The starting design is a nanobody of 113 residues, docked against a mostly helical patch on a YCII-related domain-containing protein from Streptomyces. All the structures and binding effects described here come from a prediction model, not from laboratory tests.

Target: MRLVYVAMTCKAAKPVTDPEVVNSALRWADHEHGALEHARIHMSRTGACAVLFINSRAPADAQDYCRKLVIQALDGEPALAGWSLSECTPLPSL

Starting nanobody: EVQLVESGGGVVQPGGSLRLSCVASRINFSISVMAWYRQTPGNQRDWLATINRHGRPKYADSVKGRFTVSRDNAKNTVYLQMNSLRPEDTALYYCRDANSNYWGQGTLVTVSS

Backbone model:
């Protein structure tokens, strides 16, 4: 199991959205590979951060996969319009 | 616990149609990403279709144009309409709640000449 930390920010202060909206967007983006086992999501006033749990079905580098995953998720969810990926960092495996 | 119950499988001739249903319980269905997969003996589960909380679908190339995924949030149900069925569509069909990563037990579809 590979762990990747991601942070997402929105320049305009927006009401905090339900973390399940972020999870849903990530799951939508992960449709073909099904490589996202879990996402631990923390919401803030200006965005969200998450630890993404990536299984062996992900192609190639888990960090690269998560970067692409988050970009696609944000593009695919109207409720997250204006959000962008601000950090993507691999973590030690647990 | 989450439960996903598929139904609507059966035996059909090539060129025929079937409609599969998956009823979900104990999930927040209105926000869920629901998907259909199928599996033949000795193979991994193949992704077929996914539908997001807004009702927007995506399809695998192998089924695009023949299969239609839809959802009824009032009934906690996702559907797979399968048209122009072929013998290679014979499989055990599963629904999945991608948000929770739960799977149903599957419904068998047999397409035989």
């Amino acid at each position: 199991m590979r762990l990747v930390y991601v942070a997402m920010t929105c320049k305009a202060a927006k009401p905090v959205t339900d973390p399940e909206v972020v999870n849903s967007a990530l799951r939508w983006a992960d449709h073909e590979h099904g490589a996202l086992e879990h996402a631990r999501i923390h919401m803030s006033r200006t965005g969200a951060c998450a630890v993404l749990f990536i299984n062996s079905r992900a192609p190639a580098d888990a960090q690269d996969y998560c970067r692409k995953l988050v970009i696609q998720a944000l593009d695919g969810e109207p409720a997250l319009a204006g959000w962008s990926l601000s950090e993507c960092t691999p973590l030690p495996s647990l | 616990e989450v439960q996903l119950v598929e139904s609507g499988g059966g035996v059909v001739q090539p060129g025929g149609s079937l409609r599969l249903s998956c009823v979900a319980s104990r999930i927040n269905f209105s926000i869920s990403v629901m998907a259909w997969y199928r599996q033949t003996p000795g193979n991994q589960r193949d992704w077929l279709a996914t539908i997001n909380r807004h009702g927007r679908p995506k399809y695998a190339d192998s089924v695009k144009g023949r299969f239609t995924v839809s959802r009824d949030n009032a009934k906690n149900t996702v559907y797979l309409q399968m048209n122009s069925l072929r013998p290679e569509d014979t499989a055990l069909y599963y629904c999945r709640d991608a948000n929770s990563n739960y799977w149903g037990q599957g419904t068998l579809v047999t397409v035989s000449s």

Numbering runs sequentially along each chain, without an antibody scheme. The nanobody's CDR1 lies along the target helix carrying Glu20, Val21, Ser24, Arg27 and Trp28. CDR2 rests on the target's Trp28 and His31 and reaches a loop at Glu77 and Pro78, while CDR3 hydrogen-bonds to target Ser24 and Arg27. This design is the first baseline, and each round edits the best design so far.

## Round 1: Val33Ser

The nanobody's Val33, in CDR1, packs against target Ser24, Arg27 and Trp28. With serine there, predicted affinity decreases. Ser33 forms several hydrogen bonds with Ser24 and still touches Trp28, but no longer packs on Arg27. The new bonds probably cannot make up for the space a smaller, unbranched side chain leaves empty.

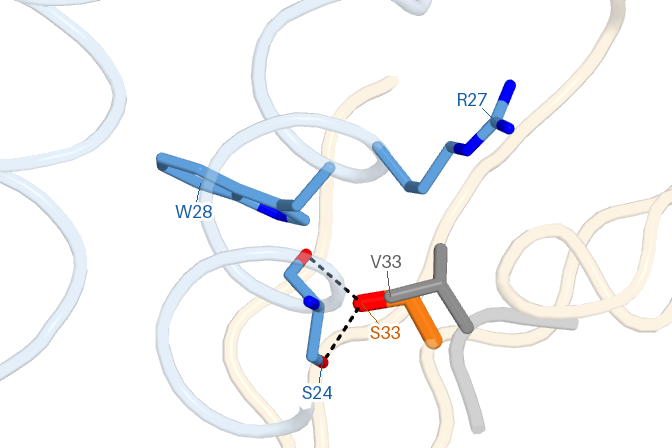
Val33Ser beside target Ser24, Arg27 and Trp28, with the old side chain gray, the new one orange and target residues blue. Here and below, any dashes link polar atoms that lie close in one sampled model; the text follows the consensus of the predictions, so the two can differ.

## Round 2: Lys58Trp

In CDR2, Lys58 lies against the target's Trp28 and His31. The tryptophan variant is less likely to bind, by the model. Its ring packs on His31 and hydrogen-bonds to it, but leaves Trp28, which may be the more valuable partner.

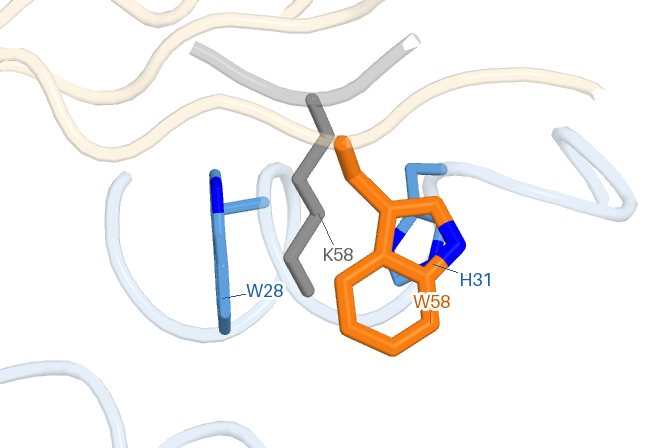
Lys58Trp with target Trp28 and His31.

## Round 3: Ala98Leu

Ala98, in CDR3, hydrogen-bonds to target Arg27 through its backbone. Leucine leaves predicted affinity about the same, and the baseline stays. The backbone bond survives and the larger side chain gains no contact, although the nanobody's Arg96 is no longer close to Arg27.

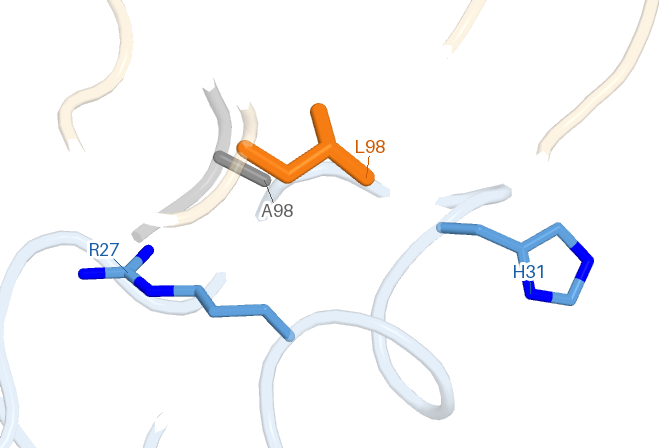
Ala98Leu with target Arg27 and His31.

## Round 4: Val33Thr

Threonine replaces the valine that sits against target Ser24, Arg27 and Trp28. Predicted affinity increases, and this becomes the baseline. Thr33 hydrogen-bonds to both the side chain and backbone of Ser24 while still packing on Arg27 and Trp28. Nearby, the nanobody's Asn52 gains a hydrogen bond to the backbone of target Gly76. Threonine likely succeeds by offering serine's hydroxyl in valine's branched shape.

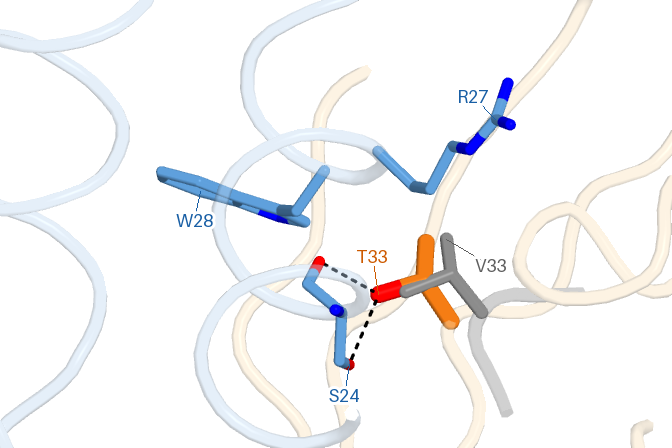
Val33Thr with target Ser24, Arg27 and Trp28.

## Round 5: Ile31Thr

The nanobody's Ile31, in CDR1, packs on target Glu20 and Val21, and its backbone bonds to Ser24. Threonine makes the design less likely to bind, by the model. The backbone bond remains, but both packing contacts go, as does the Asn52 bond to target Gly76. This spot seems to need a larger nonpolar side chain.

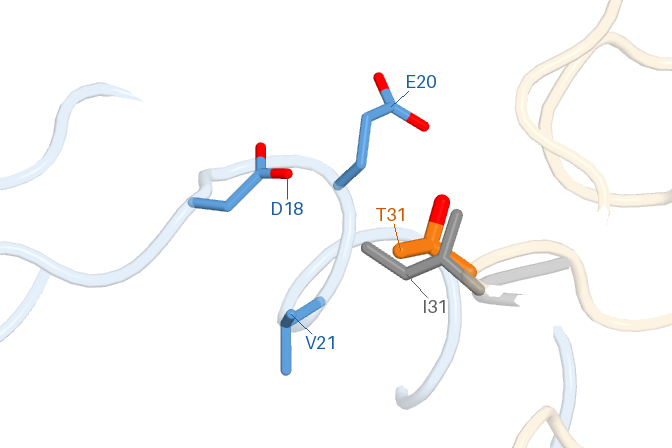
Ile31Thr with target Asp18, Glu20 and Val21.

## Round 6: Asn99Lys

Asn99, in CDR3, hydrogen-bonds to target Glu20, bonds to Asn23 through its backbone and packs on Ser24. On the change to lysine, predicted affinity decreases sharply. Lys99 packs only on Arg27, and the neighboring Ala98 loses its backbone bond to that residue. The long chain apparently cannot reproduce asparagine's short-range hydrogen bonds.

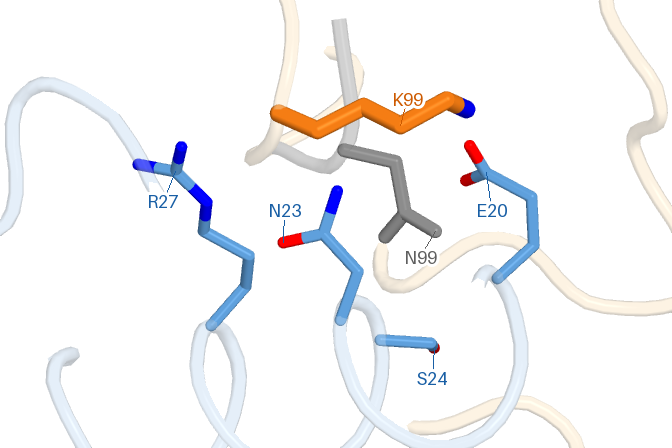
Asn99Lys with target Glu20, Asn23, Ser24 and Arg27.

## Round 7: Asn52Pro

CDR2's Asn52 packs on target Trp28 and hydrogen-bonds to the backbone of Gly76. The proline variant is far less likely to bind, by the model, which cannot place it reliably on the target. Proline has no hydrogen-bond donor and restricts the backbone, so it may both remove the bond and distort the loop.

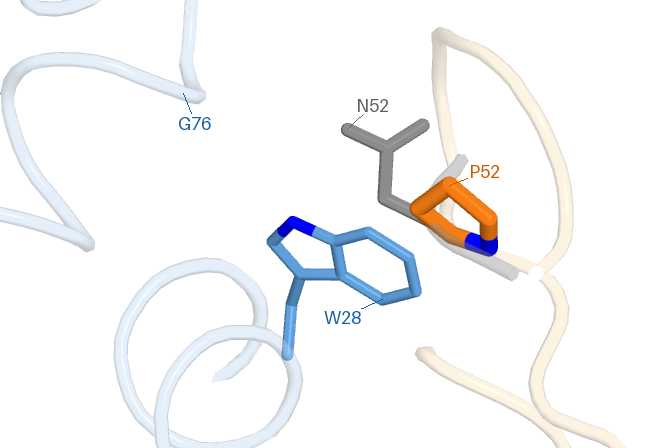
Asn52Pro with target Trp28 and Gly76.

## Round 8: Asn52Tyr

The same asparagine, between target Trp28 and Gly76, now becomes tyrosine. Predicted affinity decreases steeply, and again no dependable binding arrangement emerges. The ring may simply be too large for a site that suits a compact amide.

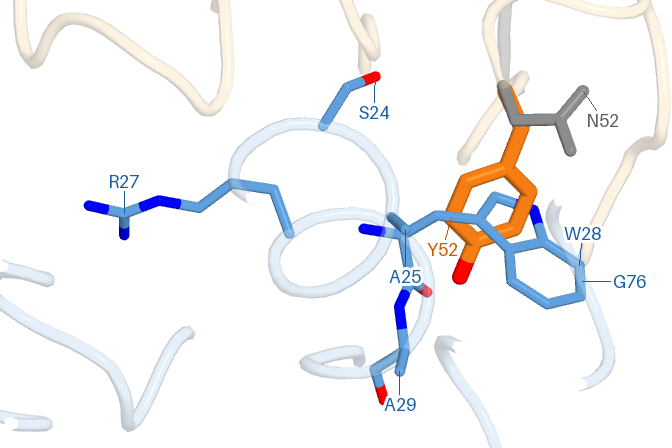
Asn52Tyr laid onto the baseline's pose, with target Ser24, Ala25, Arg27, Trp28, Ala29 and Gly76.

## Round 9: Arg96Gln

Arg96, in CDR3, holds its positive charge close to that of target Arg27. With glutamine, the design is more likely to bind, by the model, and the edit joins Val33Thr in the baseline. Gln96 makes no consistent contact with the target, so the gain probably comes from relieving repulsion. The interface also shifts: framework Trp47 moves from target His31 to His33, and Lys58 leaves His31 and bonds to the backbone of Trp28.

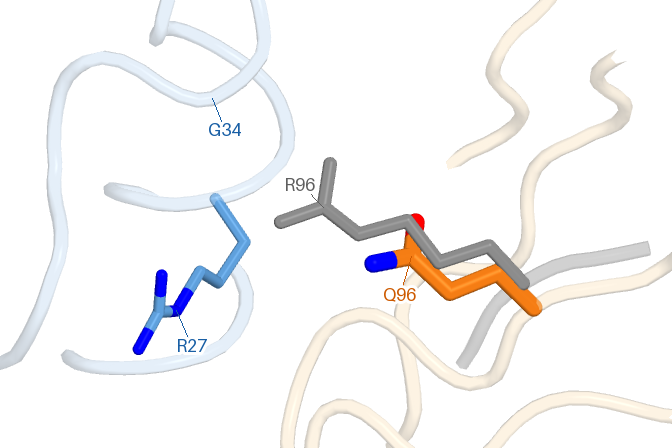
Arg96Gln with target Arg27 and Gly34.

## Round 10: Asn99Ser

In this baseline, Asn99 bonds to both the side chain and backbone of target Glu20, alongside its contacts with Asn23 and Ser24. Serine brings a decrease in predicted affinity. Only the backbone bond to Asn23 remains, and Ala98 stops packing on target Arg27. Serine is polar, but seems too short to reach Glu20.

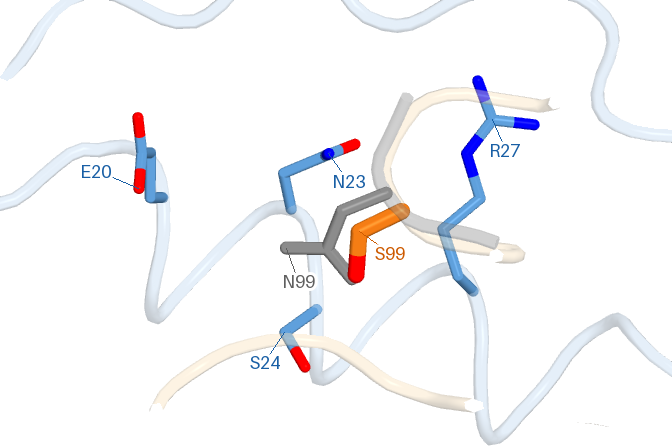
Asn99Ser with target Glu20, Asn23, Ser24 and Arg27.

## Round 11: Asn99Ala

Alanine removes the amide that links Asn99 to target Glu20. By the model, this design is much less likely to bind. Ala99 only grazes Glu20, Asn23 and Arg27, and Ala98 loses its backbone bond to Arg27. This suggests that the asparagine helps hold the neighboring stretch of CDR3 against the helix.

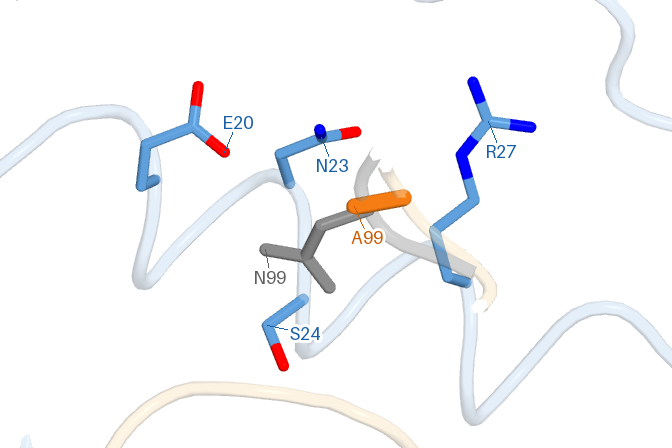
Asn99Ala with target Glu20, Asn23, Ser24 and Arg27.

## Round 12: Thr33Tyr

The nanobody's Thr33 hydrogen-bonds to target Ser24 and packs on Arg27 and Trp28. Swapping in tyrosine causes a large decrease in predicted affinity, and the model finds no convincing placement. Tyrosine keeps a hydroxyl, but at the end of a ring that probably cannot fit so close to the helix.

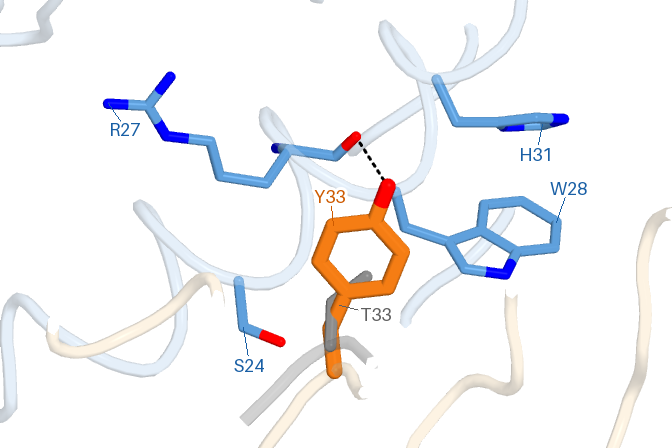
Thr33Tyr with target Ser24, Arg27, Trp28 and His31.

## Round 13: Lys58Val

Lys58 now packs on target Trp28 and bonds to its backbone. Valine is about as likely to bind, by the model, so lysine stays. Val58 gives up the bond but packs on both Trp28 and His31. The nanobody's Trp47 and Thr50 also regain target His31, while Asn52 loses its bond to Gly76. The gains and losses appear to cancel.

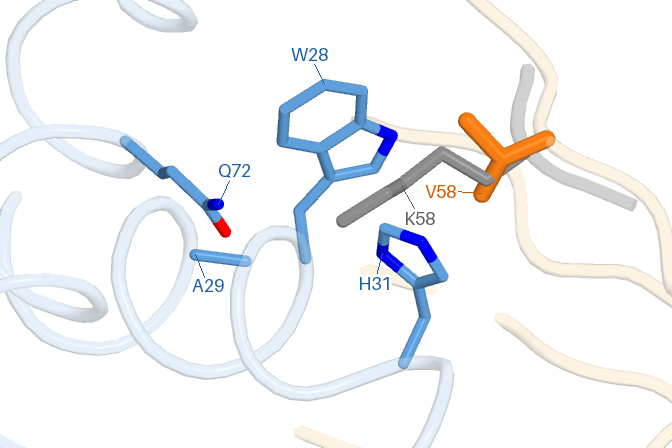
Lys58Val with target Trp28, Ala29, His31 and Gln72.

## Round 14: Lys58Leu

Leucine takes the place of the same lysine on target Trp28. Predicted affinity decreases greatly. Leu58 packs on Trp28 without the hydrogen bond, and Trp47 and Thr50 move as they do with valine. Unlike valine, leucine misses target His31, but the contacts do not explain so large a difference.

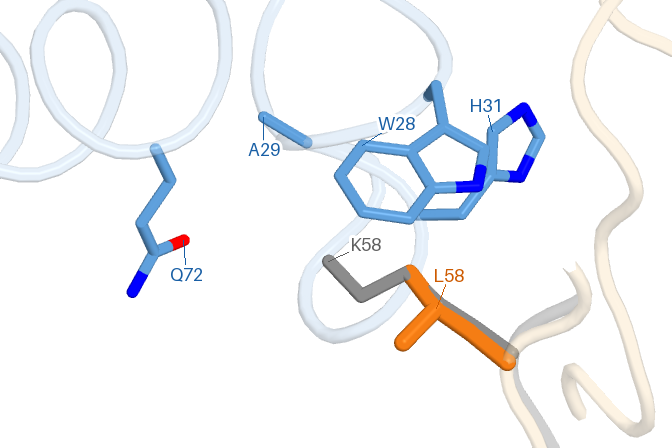
Lys58Leu with target Trp28, Ala29, His31 and Gln72.

## Round 15: Asn99Gln

Glutamine lengthens Asn99, the partner of target Glu20, Asn23 and Ser24, by one carbon. The result is far less likely to bind, by the model. Gln99 still hydrogen-bonds to Glu20 and adds a bond to the backbone of Ser24, but its own backbone no longer bonds to Asn23. Elsewhere, Thr33 loses its backbone bond to target Ser24, and Lys58 its bond to Trp28. The extra length may nudge the whole nanobody out of position.

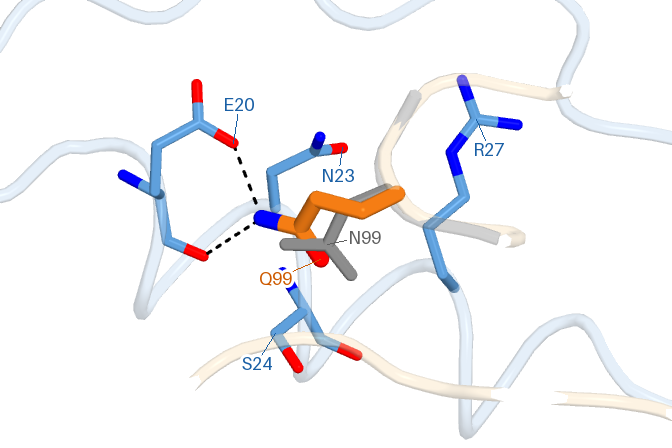
Asn99Gln with target Glu20, Asn23, Ser24 and Arg27.

## Round 16: Thr33Gln

Glutamine replaces the threonine nestled against target Ser24, Arg27 and Trp28. A steep decrease in predicted affinity follows, with no reliable docked structure. Being able to hydrogen-bond is apparently not enough when the side chain is this long.

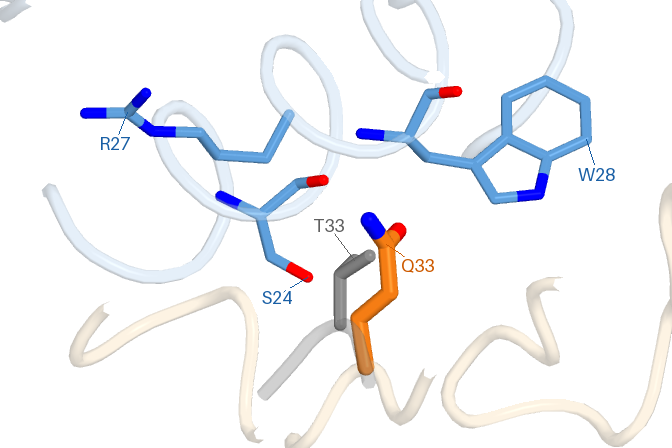
Thr33Gln with target Ser24, Arg27 and Trp28.

## Round 17: Thr33Leu

Here Thr33, with its hydroxyl bonded to target Ser24, becomes leucine. The model rates this variant far less likely to bind and cannot settle on a placement. Valine also lacks the hydroxyl yet docks, so leucine's greater size and different branching are the likelier problem.

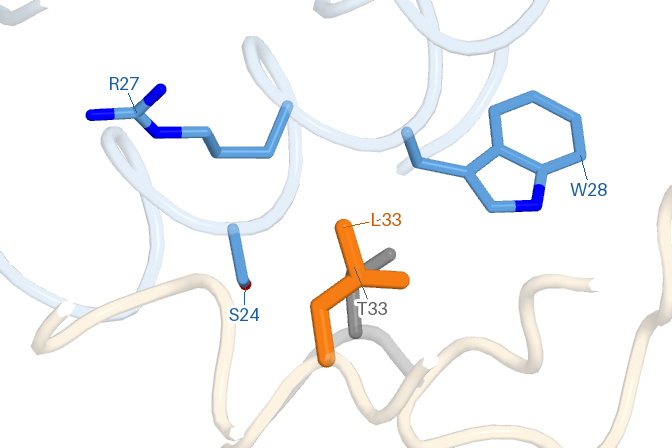
Thr33Leu with target Ser24, Arg27 and Trp28.

## The resulting design

The best design overall is Val33Thr + Arg96Gln. Its predicted affinity is far higher than that of the starting design, although the model is only moderately confident in the interface.

Final nanobody: EVQLVESGGGVVQPGGSLRLSCVASRINFSISTMAWYRQTPGNQRDWLATINRHGRPKYADSVKGRFTVSRDNAKNTVYLQMNSLRPEDTALYYCQDANSNYWGQGTLVTVSS

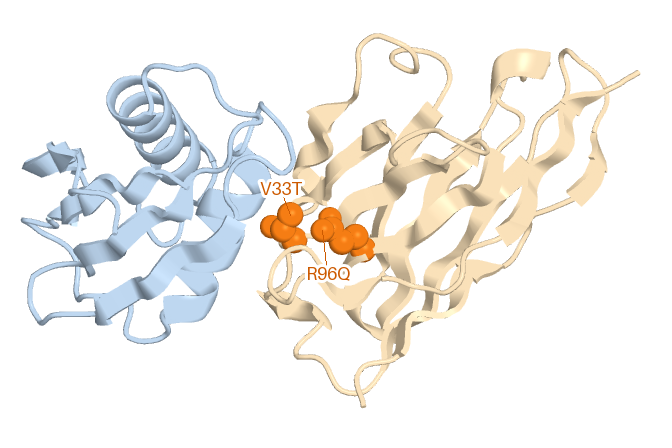
The final complex, with the target pale blue, the nanobody pale orange and the side chains of Thr33 and Gln96 as orange spheres.

## What this target wants

The predictions favor a close fit along the target helix from Glu20 to Trp28. On the nanobody, position 33 needs a small branched residue, best of all threonine, which bonds to target Ser24 while packing on Arg27 and Trp28. Position 99 favors asparagine facing Glu20, with both shorter and longer replacements faring worse. Isoleucine at 31 covers Glu20 and Val21, and neutral glutamine at 96 is preferred to arginine near the target's Arg27.

In CDR2, the model favors the compact Asn52 between target Trp28 and Gly76, and lysine or valine at 58 against Trp28. The nanobody's Arg53 forms a salt bridge with target Glu77, and His54 hydrogen-bonds to it, though neither is tested by an edit. Position 98 binds mainly through its backbone and accepts alanine or leucine.

The predictions argue against larger side chains at 33, proline or tyrosine at 52, tryptophan or leucine at 58, and positive charge at 96. Extra hydrogen bonds appear to help only when the side chain making them also fits the space.